Fitting a nanobody to the ribosomal silencing factor RsfS

A tryptophan on a strand of the target lay where all three binding loops of a nanobody met. The target was the ribosomal silencing factor RsfS from Clostridia, and the nanobody was a single antibody domain of 126 residues. Every structure and every effect on binding described here was predicted by computer, and none was measured.

The target sequence: MESNQNLAEEIGRLIDSKKGDDIVILDLRGISSVADYFVIASGNSDRQVVAIADHVEDELAKHGIYSKYKDGMKTGRWVVIDYHDILVHIFHKEERDYYNLERLWNDAKKIVLTVDSKGSIHYN

The starting nanobody: QVQLVESGGGLVQAGGSLRLSCAASGNIFGPATMGWYRQTPGSQRELVATIKLIAGVVAGNTNYVDSVKGRFTISGDNAKNTVYLQMSSLKPEDTAVYYCNLAIKKLDDGGSYDYWGQGTQVTVSS

Predicted structure:
């Protein structure tokens, strides 16, 4: 992964490959010092949320990319994975609706990600 | 590891205004409550105002102790990781050391990480 945008997009593809829903990338550069990007997605069950998070970590580890911090794996309601400049948020769909992170970052460039059958990312 | 630094305290005459700042260093990953407490010698710390944060972003859910409602406003600046307490119509009884607090909810076990600033003195003269 040669840039943080490319890494965020690859994380989106990994989430999609595990049937994660409503995948959104928020570009926070110039807006916040918290991170360069948020990657936000939903799972339909706590087990799917955990499976998505495990998949992201396992695949990135094959490329020598390791998370700095992780929380939420025991409950599967909200998993956060810290990749330094990229924060990955995987929600159970009920928790996603309650917290609504996208609304809180009104000024962020919002990328709604669709992955086609060839793995290509399409922005909305 | 989060550190909190308060600033903006000082001496002001009754009826005056001050703006306190609390800058957070470090990452706030989940639901959190940030706020201000105050303490006079010989008393316990009293809650003054709180604001909710979600993943480091101000969510706008505020709460105030009755004695400051209408006079104090808590707000945040997400770009600076900073929460402010705008204090207006100050009274001598507002004199205290004001402490910033951050409580970050742990996602797996329902507990919290609590962080406190070192405090900033506010003195309101009559």
């Amino acid at each position: 992964m040669e840039s943080n945008q490319n890494l965020a997009e690859e994380i989106g593809r990994l989430i999609d490959s595990k049937k994660g829903d409503d995948i959104v990338i928020l570009d926070l550069r110039g807006i916040s010092s918290v991170a360069d990007y948020f990657v936000i997605a939903s799972g339909n069950s706590d087990r799917q949320v955990v499976a998505i998070a495990d998949h992201v970590e396992d695949e990135l580890a094959k490329h020598g990319i390791y998370s700095k911090y992780k929380d939420g794996m025991k409950t599967g309601r909200w998993v956060v994975i810290d990749y330094h400049d990229i924060l990955v948020h995987i929600f159970h769909k009920e928790e996603r609706d309650y917290y609504n992170l996208e609304r809180l970052w009104n000024d962020a460039k919002k990328i709604v990600l669709t992955v086609d059958s060839k793995g290509s990312i399409h922005y909305n | 590891q989060v550190q909190l630094v308060e600033s903006g305290g000082g001496l002001v005459q009754a009826g005056g205004s001050l703006r306190l700042s609390c800058a957070a260093s470090g990452n706030i990953f989940g639901p959190a409550t940030m706020g201000w407490y105050r303490q006079t010698p010989g008393s316990q710390r009293e809650l003054v105002a709180t604001i909710k944060l979600i993943a480091g972003v101000v969510a706008g859910n505020t709460n105030y102790v009755d004695s400051v409602k209408g006079r104090f406003t808590i707000s945040g600046d997400n770009a600076k990781n900073t929460v402010y307490l705008q204090m207006s119509s100050l009274k001598p009884e507002d004199t205290a050391v004001y402490y910033c607090n951050l409580a970050i909810k742990k996602l797996d076990d329902g507990g919290s990480y609590d962080y406190w600033g070192q405090g900033t003195q506010v003195t309101v003269s009559s």

Residues are numbered sequentially along each chain, without an antibody numbering scheme. The tryptophan was the target's Trp78, touched by the binder's Pro31 in the CDR1 loop, Ile54 in CDR2 and Leu107 in CDR3. Around it, binder Phe29 rested on a patch that included target Tyr69, Ala55 met target Phe38 and Leu101, and Asp108 held the target loop from Gly72 to Thr75. Each trial made one change to the parent, meaning the best design up to that point.

Trial 1 was Pro31Phe, and the variant was predicted to bind worse. Proline had rested against target Trp78 and Tyr99, whereas the phenylalanine version could not be placed on the target reliably. The larger ring may not have fitted beside those two aromatics.

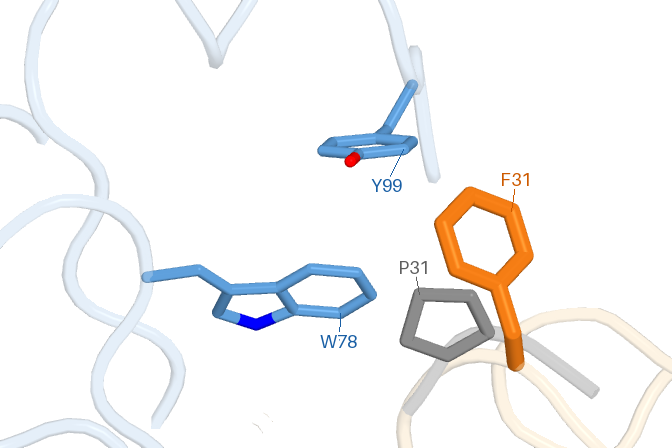
Pro31Phe beside target Trp78 and Tyr99, with the old side chain in gray, the new one in orange and target residues in blue. These views use one predicted model apiece and draw its polar contacts as dashes; the text follows the consensus of the predictions, so the two can differ.

The Asn27His variant of trial 2 was expected to bind about as well as the parent. This CDR1 asparagine only grazed target Val34 and Asp82, while histidine formed a hydrogen bond to Asp82. At the rim of an interface, such a bond may do little more than replace one to water. Asn27 stayed.

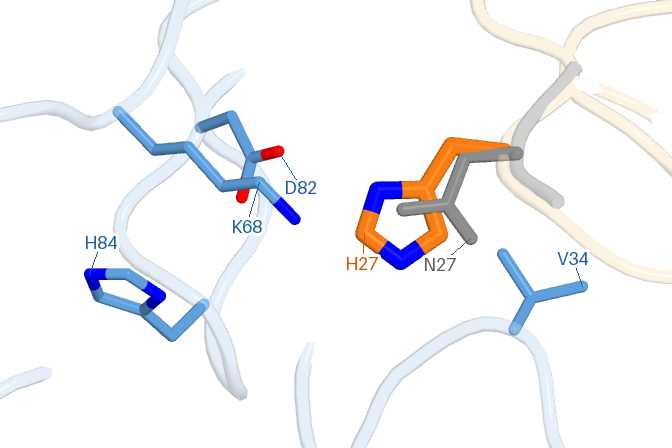
Asn27His with target Val34, Lys68, Asp82 and His84.

After Leu107Pro in trial 3, predicted binding was looser. Leucine had packed against target Asp71, Trp78 and Val80 and made a backbone hydrogen bond to Asp71. Proline, which has no backbone NH, lost that bond and the Val80 contact. New hydrogen bonds elsewhere apparently did not make up for this, or for packing lost by binder Phe29 and Pro31.

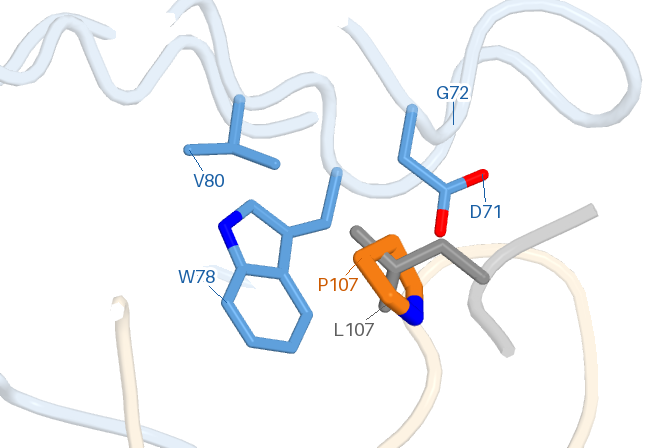
Leu107Pro with target Asp71, Gly72, Trp78 and Val80.

Built into the parent in trial 4, Phe29Val left computed binding about the same. Valine still met target Tyr69 and Val80 but no longer reached Asp82 or Leu87. A smaller hydrophobic side chain seemed adequate in this setting, but it offered no advantage and was not kept.

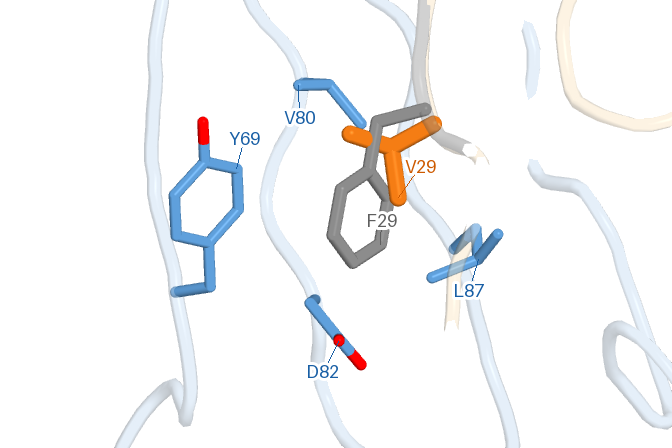
Phe29Val with target Tyr69, Val80, Asp82 and Leu87.

Trial 5, Ala55Leu, brought a predicted gain in affinity. The CDR2 alanine had touched only target Phe38 and Leu101, and leucine added Trp78, His89 and Trp105. It probably filled a largely hydrophobic hollow that a methyl group had left partly empty.

Other contacts shifted too. Binder Leu107 gained a backbone hydrogen bond to target Thr75 as Asp108 lost its bond there, while binder Phe29 came off target Val80 and the framework's Asn78 came off target Trp105. The Leu55 design became the parent.

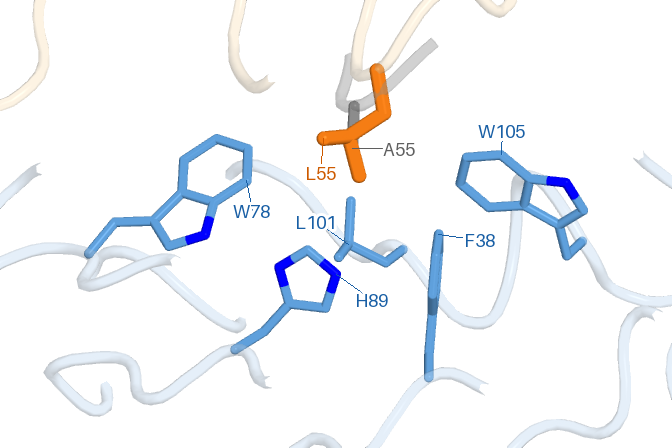
Ala55Leu with target Phe38, Trp78, His89, Leu101 and Trp105.

For Gly30Pro in trial 6, the modelled interface was weaker. This CDR1 glycine had only brushed target Trp78, and proline brushed Tyr69 instead, while binder Leu107 lost its packing against target Val80. With so little direct contact at stake, the cost may have come from restricting the loop's backbone.

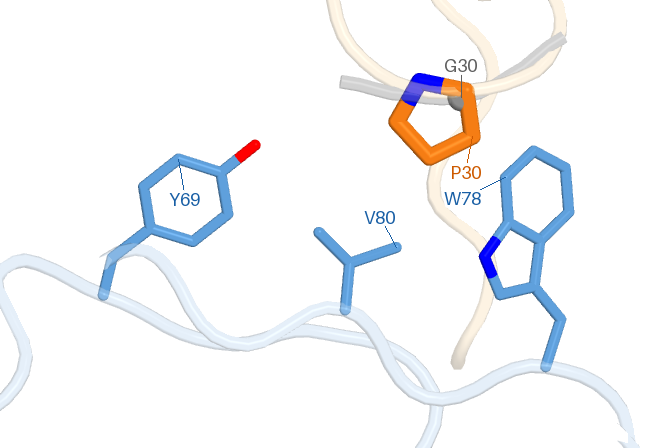
Gly30Pro with target Tyr69, Trp78 and Val80.

The Gly30Asp variant of trial 7 was expected to bind far less tightly than the parent. No dependable arrangement of the complex emerged, so there were no new contacts to inspect. Aspartate might have crowded the spot beside target Trp78 or been repelled by target Asp71.

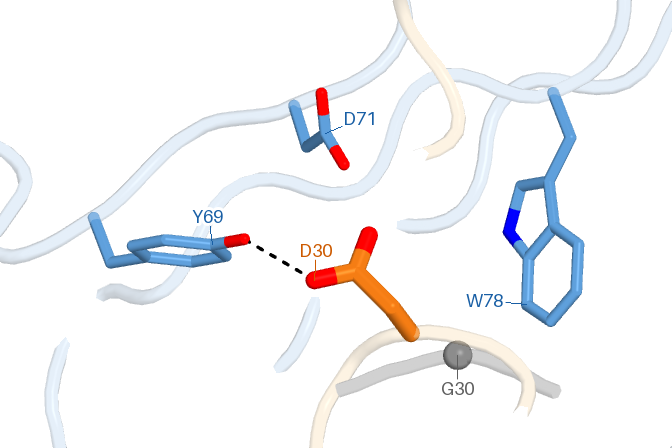
Gly30Asp with target Tyr69, Asp71 and Trp78.

After Leu107Pro in trial 8, now alongside Leu55, the binder was predicted to hold on much more loosely. Leucine in this parent made backbone hydrogen bonds to both target Asp71 and Thr75, and the proline variant had no convincing placement. As in trial 3, proline probably suited neither the backbone bonding nor the packing.

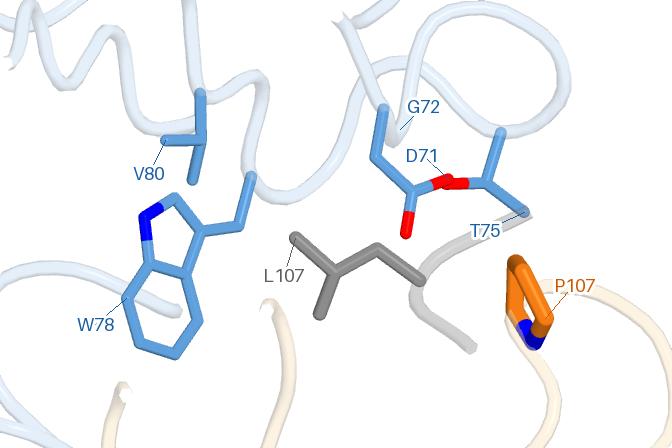
Leu107Pro with target Asp71, Gly72, Thr75, Trp78 and Val80.

Introduced in trial 9, Asp108Phe sharply weakened computed binding. The CDR3 aspartate sat near target Asp71, a pairing of like charges that might look worth removing. However, it also hydrogen-bonded to the backbone of target Gly72, Met73 and Lys74, which a phenyl ring cannot do. Losing that anchor may be why the binder's position became uncertain.

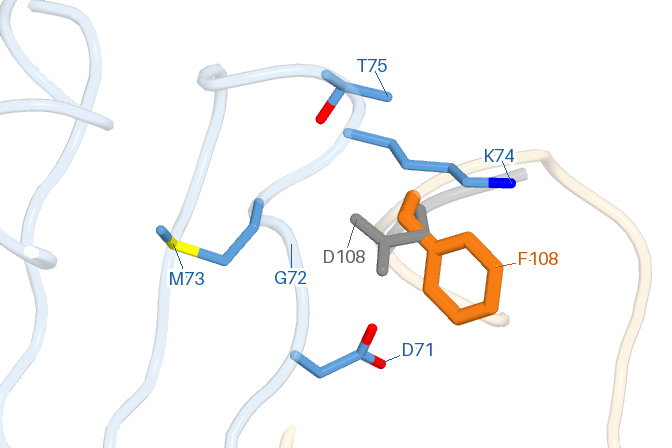
Asp108Phe with target Asp71, Gly72, Met73, Lys74 and Thr75.

Trial 10, Pro31Val, brought a large predicted loss of affinity. Valine packed against target Trp78 and Tyr99 just as proline had. Binder Asp108 traded its backbone bond to target Asp71 for a bond to Thr75, and binder Asn27 gained one to target Asp82. These contacts did not explain so large a drop, though proline's rigidity may have helped shape the loop.

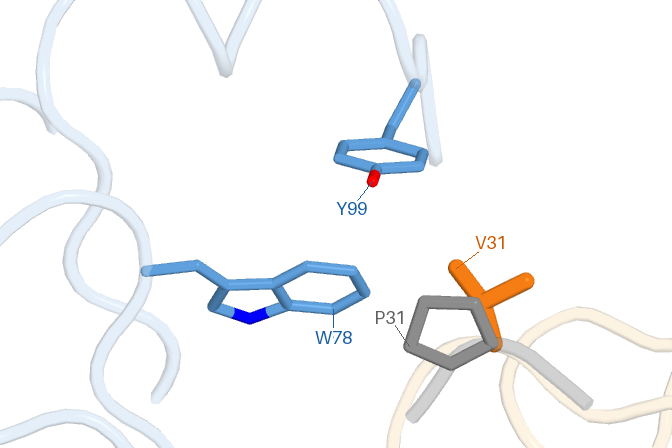
Pro31Val with target Trp78 and Tyr99.

For Phe29Val in trial 11, this time on the Leu55 parent, modelled binding was worse. Phenylalanine had touched target Tyr69, Asp82 and Leu87, and valine kept only Tyr69. Binder Asp108 also made the same trade as in trial 10. When this change was neutral in trial 4, valine had target Val80 to lean on as well, which suggests that a substitution's effect can depend on a change in another loop.

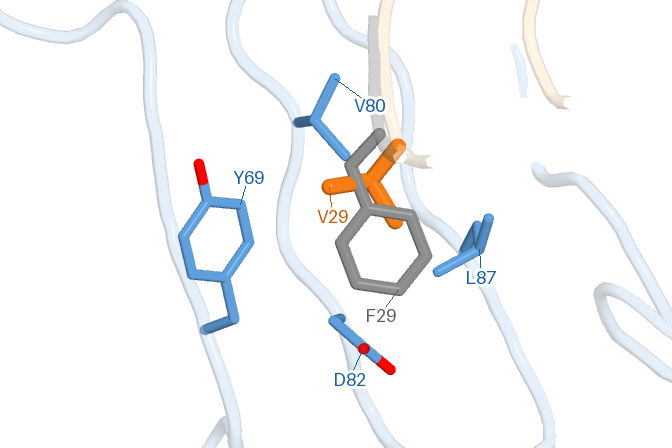
Phe29Val with target Tyr69, Val80, Asp82 and Leu87.

The Phe29Ser variant of trial 12 was expected to bind much less tightly than the parent. Like valine, serine retained only target Tyr69. Being smaller and polar, it presumably offered that ring even less hydrophobic surface.

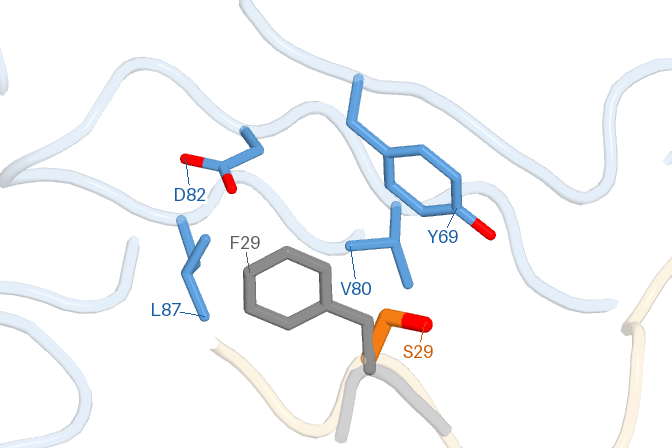
Phe29Ser with target Tyr69, Val80, Asp82 and Leu87.

After Phe29Ile in trial 13, predicted binding was much as before. Isoleucine gave up target Asp82 and Leu87 but held Tyr69 and reached Val80, the same pair that valine had covered in trial 4. That seemed enough to stand in for the ring, and the parent was unchanged.

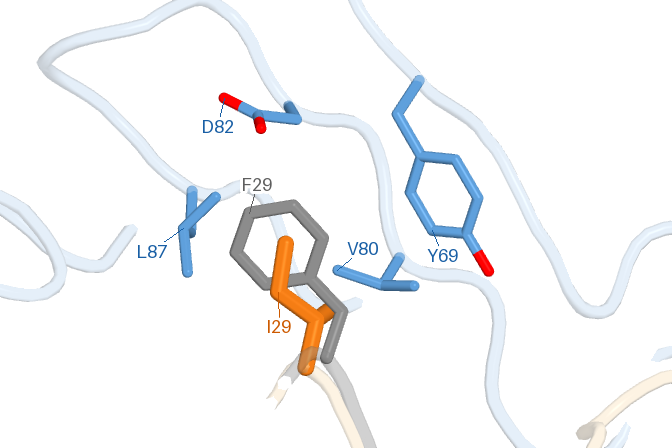
Phe29Ile with target Tyr69, Val80, Asp82 and Leu87.

Built into the parent in trial 14, Phe29Tyr tightened computed binding. Tyrosine let go of target Leu87 but packed against Tyr69, Val80 and Asp82, and it hydrogen-bonded to Asp82. The likely benefit was a ring that covered the hydrophobic patch while offering a hydroxyl to the neighbouring carboxylate. Tyr29 was carried forward with Leu55.

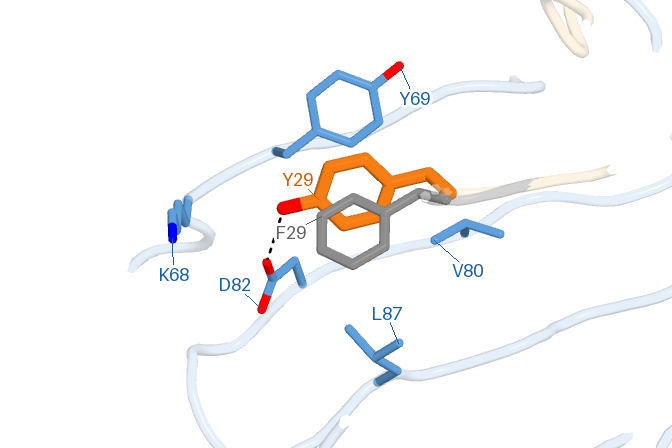
Phe29Tyr with target Lys68, Tyr69, Val80, Asp82 and Leu87.

Trial 15, Asp109Gly, gave a predicted rise in affinity. This CDR3 aspartate had no consistent contact with the target, and glycine only skimmed target Thr75, so the contacts did not account for the gain. Removing a negative charge may have eased repulsion around binder Asp108 and target Asp71, or glycine may have let the loop settle more comfortably. Gly109 joined the parent.

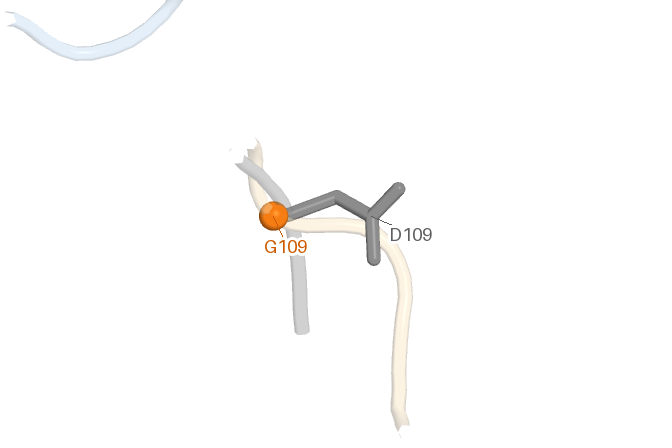
Asp109Gly, with no target residue near enough to be drawn.

For Gly30Arg in trial 16, the modelled interface was far weaker. Glycine had sat lightly against target Trp78, and with arginine the complex could not be modelled with confidence. Since proline and both signs of charge had all done worse here, the position probably needed glycine's small size or backbone freedom.

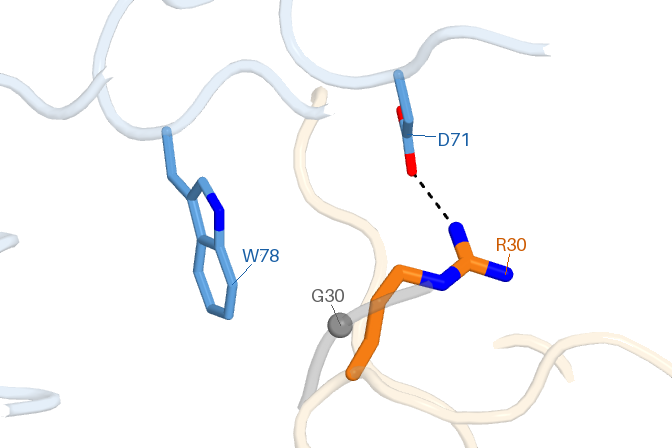
Gly30Arg with target Asp71 and Trp78.

The best design overall was Phe29Tyr/Ala55Leu/Asp109Gly, with one change in each binding loop. Its interface was modelled with confidence, and it was predicted to bind far better than the starting nanobody.

The final sequence: QVQLVESGGGLVQAGGSLRLSCAASGNIYGPATMGWYRQTPGSQRELVATIKLILGVVAGNTNYVDSVKGRFTISGDNAKNTVYLQMSSLKPEDTAVYYCNLAIKKLDGGGSYDYWGQGTQVTVSS

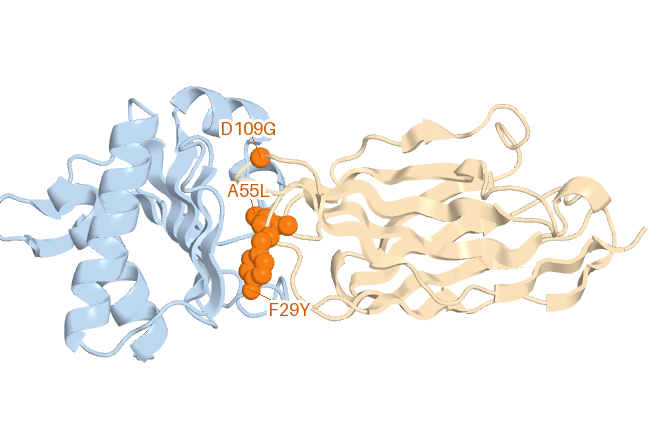
The whole final complex, with the target in pale blue, the binder in pale orange and the side chains changed by Phe29Tyr/Ala55Leu/Asp109Gly as orange spheres.

The predictions favored a binder that surrounded target Trp78 with hydrophobic side chains, supplied by Pro31, Leu55 and Leu107. Leucine suited position 55 better than alanine, reaching target Phe38, His89, Leu101 and Trp105 as well. Binder Ile54 and Val57 extended this surface over target Tyr99, Leu104 and Trp105, though neither was varied. Position 29 did best with tyrosine, which combined packing against target Tyr69 and Val80 with a hydrogen bond to Asp82. The main polar grip came from the Leu107 backbone and Asp108, bonded along the target from Asp71 to Thr75, with glycine preferred to aspartate next door at 109.

The same predictions argued against a small polar residue at binder position 29, proline at 107 and phenylalanine in place of the hydrogen-bonding aspartate at 108. They also favored leaving Gly30 and Pro31 alone, since every replacement tried there weakened predicted binding.